Side-chain substitutions in a nanobody designed against phosphatase YidA

The target was the phosphatase YidA from Megamonas.

Target sequence: MSIKLFATDLDGTLLNKNGEISPANKQAIKEMAKEGIIPTIATGRMYEASRRFAEQLELDVPIITYNGALIKSVSGKVYFEGFLPPKIVSEIYDYCKEMKYYFQTYQDDKLYYEAYTDKTRGYEEGINIKGCAIGEKVYELVDRIPKILVITTSNEESDEVARLFNEKFSGQAHAAKSQFNYVEIMAPNISKASGLHHLAEKLGLGIDEVMAIGDANNDVPMLKVAGFSAVMGSAKDDVKACGDVVVGDCEHDGVAEAIYKYVLKKDI

Starting nanobody, numbered sequentially along the chain: QVQLQESGGGLVQAGGSLRLSCAASGNISRFRLLGWYRQAPGKEREFVAGIISDNTIYADSVKGRFTISRDNAKNTVYLQMNSLKPEDTAVYYCAARDRGALDSYWGQGTQVTVSS

The predicted pose of the binder on its target:
């Protein structure tokens, strides 16, 4: 089975620790694209925070953003939208208020929160995005919400928050951690795996023609469903068990290794 | 529907060995993952060892002590556990996952107890 779509995670996979796409990774992706294999990025990030990296590839690639809730190309073509229902969004906001959780929300690819805090600053600096503090109006933003993010202070707090959300909103929403202090809340069945399925379908491809590469727990669904998958060498053992091969980490051009070894099948 | 049945657990002294077996009701060559997981009391289930396509992967905590293997003719997966430590005490589960699937088939588990 030949690979026709190549999906890479962004943070910890395509990007090195300096937040850059290495020259080797860029070259490998461009060579693969010349052979007619479509590159795509799969990320939890907002569309604009992702698009600036996709632009560096000089291709109109599709971008799976918000963990699969929005699939949109560099040029702005929308392939898929999977938003939280407005009633469920309102209930999530009410629950966060009751539990005194910090939350932030997203509408039309803009970041909103009630008030600016240290958690807000850390997030904005981490992905180089400015949001808007809108006070109590944040509770009125219930339409076209791709995800809600709760930011905590520890791994233990995030585990508990995710558990409580999944109990409270079973069947209506889904909570998953993306890092030690981030709890991502999406519509049920939204994941990077559903993103790959939706994108492949829109491109007329089977999932068995898709290769995926990632490094973290939020990548596990896409690593499992892709026809072939590679895992970054820095990943935990249980994540490595979800892919077919292990490659170098993001400081050693693991994406380029995966492309040359398993897609283009060149000696490197 | 695939059924997995573990055997070979028991009580063993630290430094000892055990061999676990997992018999499958169907053809094991179809699975993308054949593996062993374990769960100690009060802890989450964790990965131990796996055969993924044609490659083997081991958790760091068991590398060099445990060996996973399979016998396709007998539809059986094995876990040879050497140099056992009290920290290896857990219920061990056999797992199998189809290509493209998110969920695995699981066995009932077998208890391994390593005394000091």

All structures and binding effects described here were predicted by computation, and none was measured experimentally.

1. The first mutant, L33M/I52K, was predicted to be damaging relative to the starting nanobody. In CDR1, Met33 only grazed target Ala241, as leucine had. In CDR2, Ile52 had rested on Ala241, whereas Lys52 hydrogen-bonded to the backbone of target Lys240 and Gly243 and lay against Gly243 and Asp244. Binder Arg32 and Arg97 gained bonds to the target backbone, but binder Ser53 and Asn55 lost their hydrogen bonds to Asp244. The lysine may have made its contacts at its neighbours' expense, although neither substitution was tested alone. The starting sequence remained the working design.

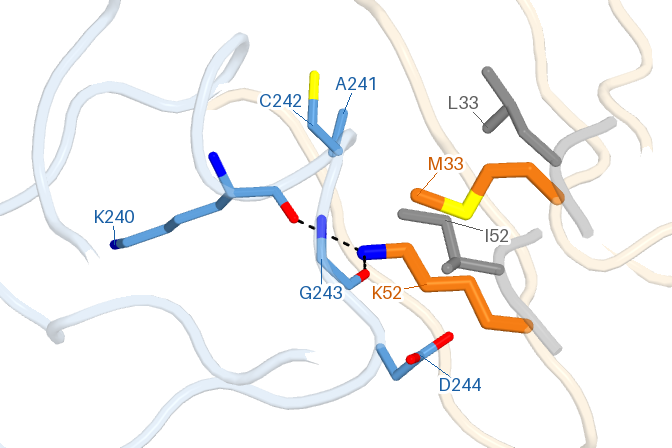
L33M/I52K beside target residues Lys240 to Asp244, with old side chains in gray, new ones in orange and target residues in blue. Dashes in these pictures mark polar contacts in a single prediction; the description keeps to bonds found in a majority of the models.

2. R32P/A101L was predicted to be severely damaging and was discarded. Binder Arg32 had formed a salt bridge with target Asp244 and hydrogen bonds to Ser229 and the backbone of Lys224 and Ala226, while Ala101 in CDR3 had scarcely reached Lys224. The mutant could not be placed reliably on the target. Proline has no charge, donates no hydrogen bonds and restricts the backbone, so loss of the arginine was a plausible cause, though Leu101 may have contributed.

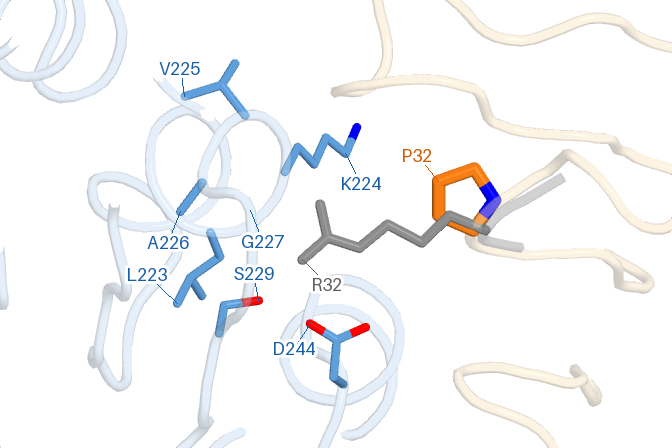
R32P superimposed on the working design's pose, near target Lys224, Ala226, Ser229 and Asp244.

3. The pair Y58V/D98E was predicted to be advantageous and entered the working design. Residue 58 in CDR2 only brushed target Asp237, whether tyrosine or valine, and neither acid at CDR3 position 98 kept a lasting contact with the target. Elsewhere, binder Arg32 gained a hydrogen bond to the backbone of target Leu223, and binder Ile52 extended its packing to target Asp244. An indirect adjustment of the loops was possible, but the substituted residues' own contacts did not explain the gain.

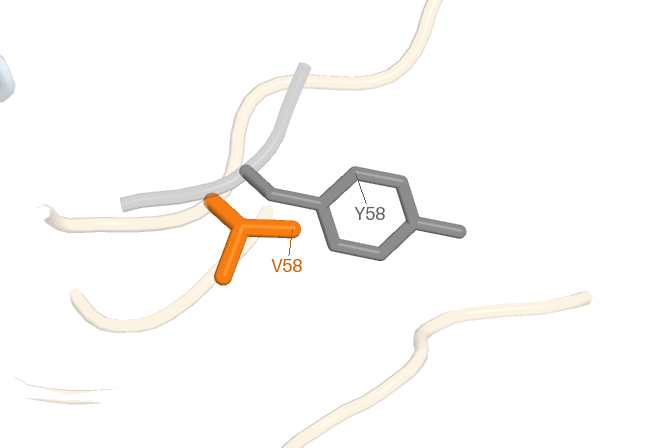
Y58V, with no target residue near enough to be drawn.

4. For I52L/R97Y, the predicted effect was strongly damaging, and neither substitution was kept. Leu52 retained the contact with target Ala241 but lost the one with Asp244. In CDR3, Tyr97 lay against target Lys224 as arginine had, without the juxtaposition of positive charges. Binder Arg32 and Ser53 added contacts with Asp244, and binder Asp54 hydrogen-bonded to target Tyr262. Isoleucine, which branches closer to the backbone than leucine, may have fitted better, but the contacts accounted poorly for so large a decline.

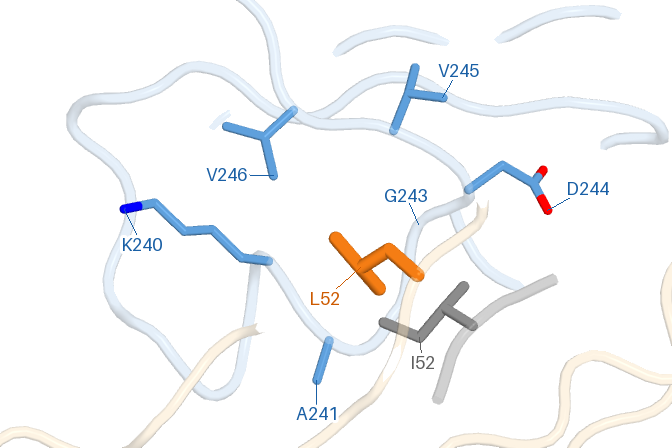
I52L near target Lys240, Ala241, Gly243 and Asp244.

5. S53T/R97M was predicted to be tolerated, with essentially no change. Thr53 preserved the serine's hydrogen bond to target Asp244 and also packed against that residue. Met97 kept the contact with target Lys224 while removing the like charge. Binder Arg32 packed more extensively but lost its bond to target Ser229, and binder Ile52 lost its packing on Asp244. Either gains and losses cancelled, or the repulsion at position 97 had cost little. The working design kept Ser53 and Arg97.

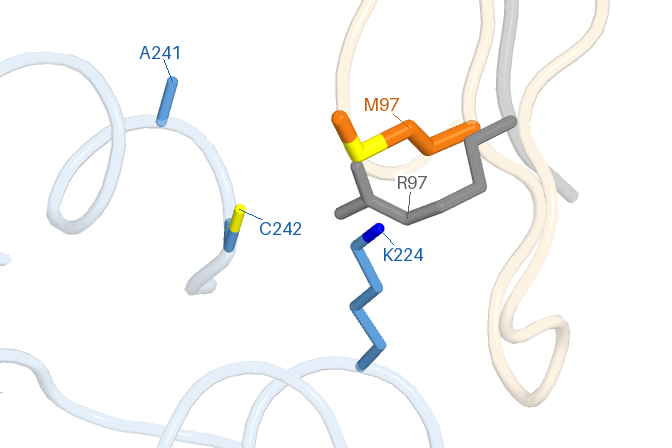
R97M with target Lys224, Ala241 and Cys242.

6. The single substitution G100L was predicted to be advantageous. Gly100 in CDR3 had made only glancing contact with target Lys224 and Val225, whereas leucine reached Ile207 and Asp208 in a target loop. Covering the nonpolar side chain of Ile207 probably supplied the benefit, which came despite the loss of the bond between binder Arg32 and the backbone of target Leu223. Leu100 was carried forward with Val58 and Glu98.

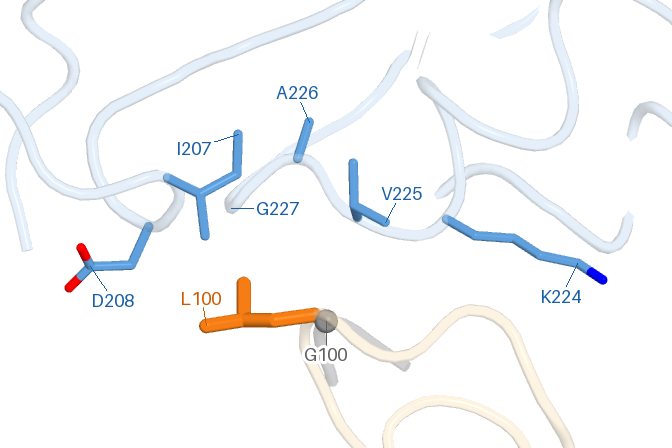
G100L among target Ile207, Asp208, Lys224 and Val225.

7. N55Y, in CDR2, was predicted to be highly damaging. Asn55 had hydrogen-bonded to the backbone of target Asp244, and with tyrosine in its place no dependable model of the complex emerged. The effect belonged to this substitution alone, but its mechanism could only be inferred: a large ring may not have fitted where a short amide approached the target's main chain. Asparagine was retained.

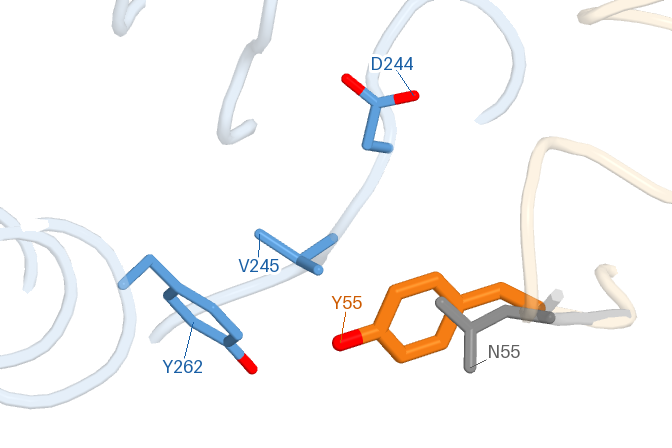
N55Y overlaid on the working design's pose, beside target Asp244, Val245 and Tyr262.

8. Making A101F/L102Y in CDR3 was predicted to be severely damaging, and the working design stood. Ala101 had been marginal to the interface, but Leu102 had nestled against Pro221, Lys224 and Val225 of a target helix, with its backbone hydrogen-bonded to Lys224. The mutant's binding geometry was uncertain. Adjacent aromatic rings may have been too bulky for a surface that suited leucine, though their separate effects were unknown.

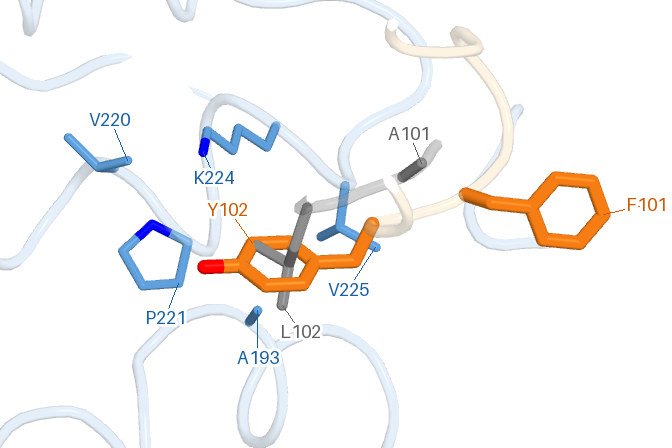
A101F/L102Y near target Val220, Pro221, Lys224 and Val225.

9. The mutant R32I/L100E was predicted to be very damaging and was set aside. It yielded no trustworthy arrangement on the target, so only the former contacts offered an explanation. Isoleucine could not reproduce the hydrogen bonds of Arg32 or its salt bridge to target Asp244. Glutamate put a negative charge where Leu100 had met the target's nonpolar Ile207 and acidic Asp208. Either mismatch could have been responsible.

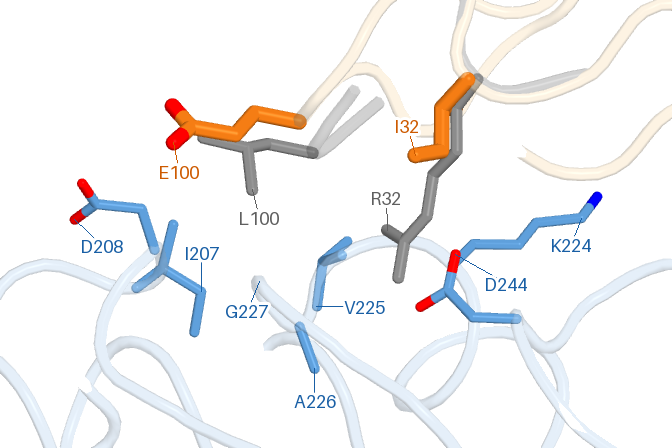
R32I/L100E placed on the working design's pose, with target Ile207, Asp208, Lys224 and Asp244.

10. With I52L/L102K, the prediction was for a strongly damaging effect, and the pair was dropped. Ile52 had packed against target Ala241, and Leu102 against target Pro221, Lys224 and Val225, but the replacements could not be located with confidence. Lys102 would have brought a charge to a largely nonpolar patch beside another lysine. However, I52L had also been present in mutant 4, so the loss could not be assigned to position 102 alone.

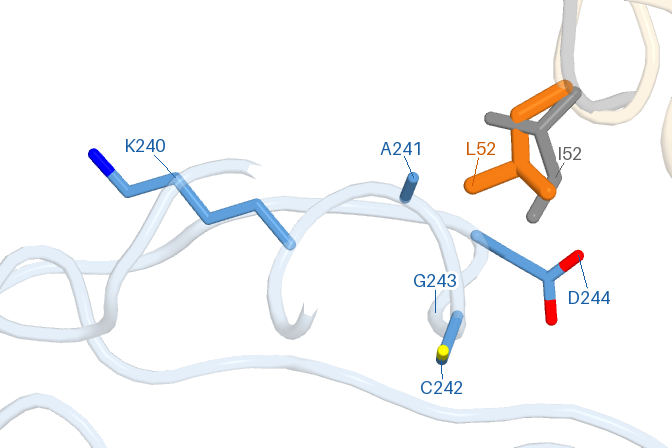
I52L superimposed on the working design's pose, alongside target residues Lys240 to Asp244.

11. On its own, R32F was predicted to be severely damaging. The modelled nanobody no longer had a well-defined position on the target. Phenylalanine offered bulk and a flat surface, but no charge to pair with target Asp244 and no donors for Ser229 or the backbone of Lys224 and Ala226. This mutant isolated position 32 and suggested that losing the arginine could have sufficed to impair mutants 2 and 9. Arg32 stayed.

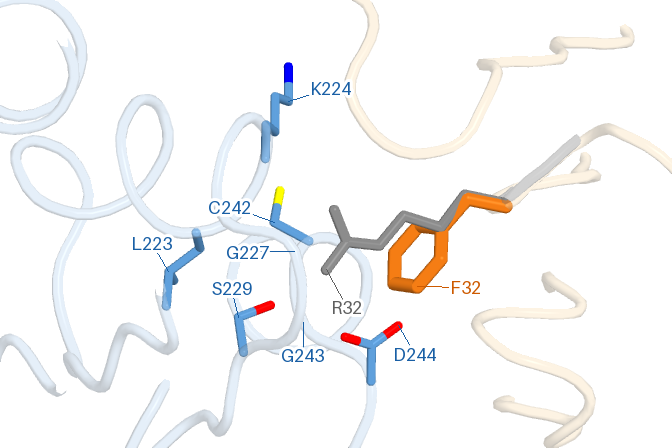
R32F overlaid on the working design's pose, near target Lys224, Ser229 and Asp244.

12. N55R/L102W was predicted to be damaging and was not adopted. Arg55 bonded to the backbone of target Lys240 and Gly243 instead of Asp244. Trp102 still lay on target Pro221 and Lys224, but lacked leucine's contact with Val225 and its backbone hydrogen bond to Lys224. Binder Ile57 gained packing on target Asp237 and Ala241, and binder Arg97 bonded to the Lys224 backbone. These additions apparently did not offset a poorer fit at one or both substituted positions.

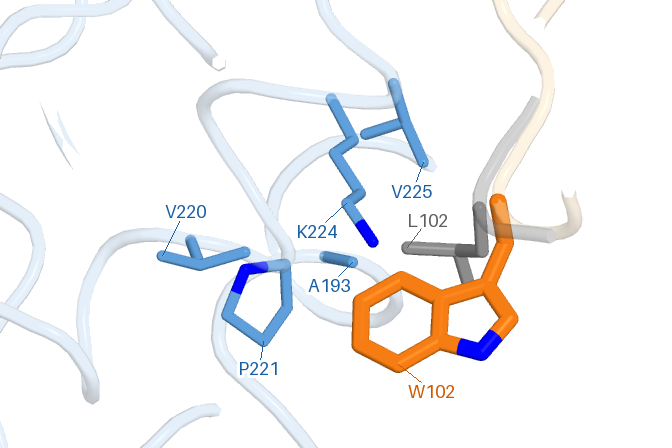
L102W with target Val220, Pro221, Lys224 and Val225.

13. Together, I57L/L100F were predicted to be advantageous, and both joined the working design. In CDR2, Leu57 kept isoleucine's contact with target Lys240 and added Ala241. Phe100 covered target Ile207 and Asp208, as leucine had, and the backbone of framework residue Phe47 gained a hydrogen bond to target Asp238. Both substitutions reshaped a contact while keeping the side chain nonpolar, so closer packing was a reasonable explanation, although their shares could not be separated.

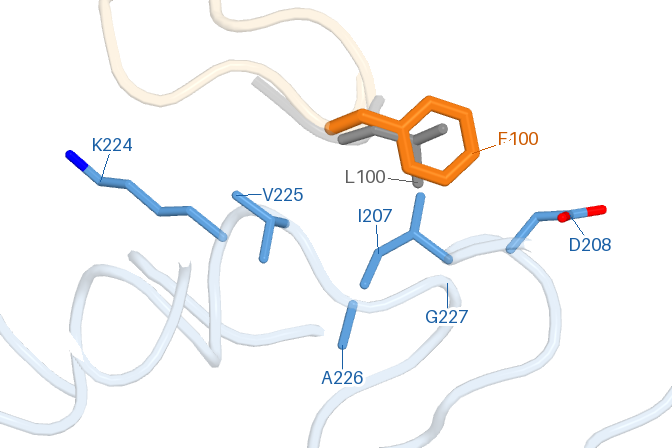
L100F beside target Ile207, Asp208 and residues Lys224 to Gly227.

14. The combination R32S/R97D was predicted to be highly damaging, leaving the working design unchanged. No reliable complex was obtained. Asp97 might in principle have attracted target Lys224, against which Arg97 had lain, but it lacked the long chain available for packing. Ser32 was uncharged and probably too short to link target Asp244 with Ser229 and the nearby backbone. Given mutant 11, removal of Arg32 could have explained the result, and the effect of Asp97 remained unresolved.

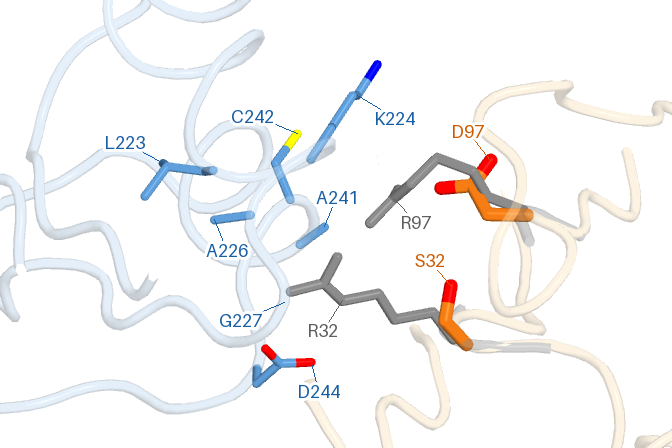
R32S/R97D placed on the working design's pose, near target Lys224, Ala226, Ala241 and Asp244.

The best design was mutant 13, which carried I57L/Y58V/D98E/G100F relative to the starting nanobody and was predicted to be far better than it.

Final sequence: QVQLQESGGGLVQAGGSLRLSCAASGNISRFRLLGWYRQAPGKEREFVAGIISDNTLVADSVKGRFTISRDNAKNTVYLQMNSLKPEDTAVYYCAARERFALDSYWGQGTQVTVSS

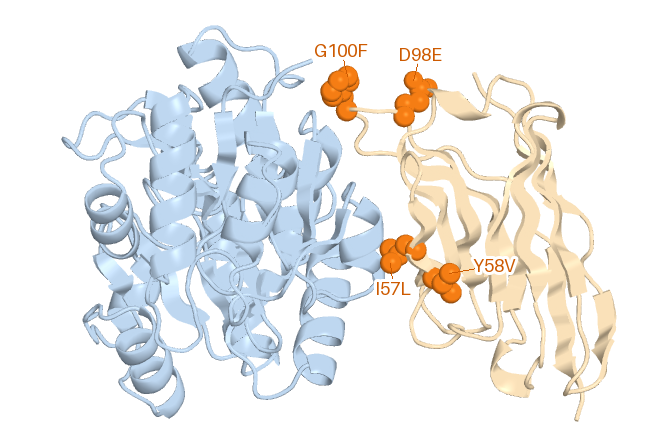
The final complex, with the target in pale blue, the binder in pale orange and the I57L/Y58V/D98E/G100F side chains as orange spheres.

In this confidently modelled interface, the predictions favored a polar anchor supported by nonpolar packing. The anchor was binder Arg32, whose long, positively charged side chain engaged target Asp244, Ser229 and the backbone of Lys224 and Ala226. In CDR3, they favored leucine at 102 against target Pro221, Lys224 and Val225, and a large hydrophobic residue at 100 against target Ile207 and Asp208. Binder Phe47, Ile52, Leu57 and Ala59 supplied nonpolar side chains along the target stretch from Asp237 to Asp244, and binder Arg99 bonded to the backbone of target Gly227. Binder Val58 and Glu98 were favored as a pair, for unclear reasons.

The predictions argued most directly against phenylalanine at binder position 32 and tyrosine at 55, even though Asn55 was not among the final contacts. Every mutant that replaced Arg32, Ile52, Asn55 or Leu102 fared worse, although the evidence for 52 and 102 came only from paired substitutions. No mutant that removed the positive charge at 97 improved on the working design, and new hydrogen bonds were no assurance of a gain. The clearest predicted benefit came from keeping the anchor and adding a hydrophobic side chain where glycine had left target surface uncovered.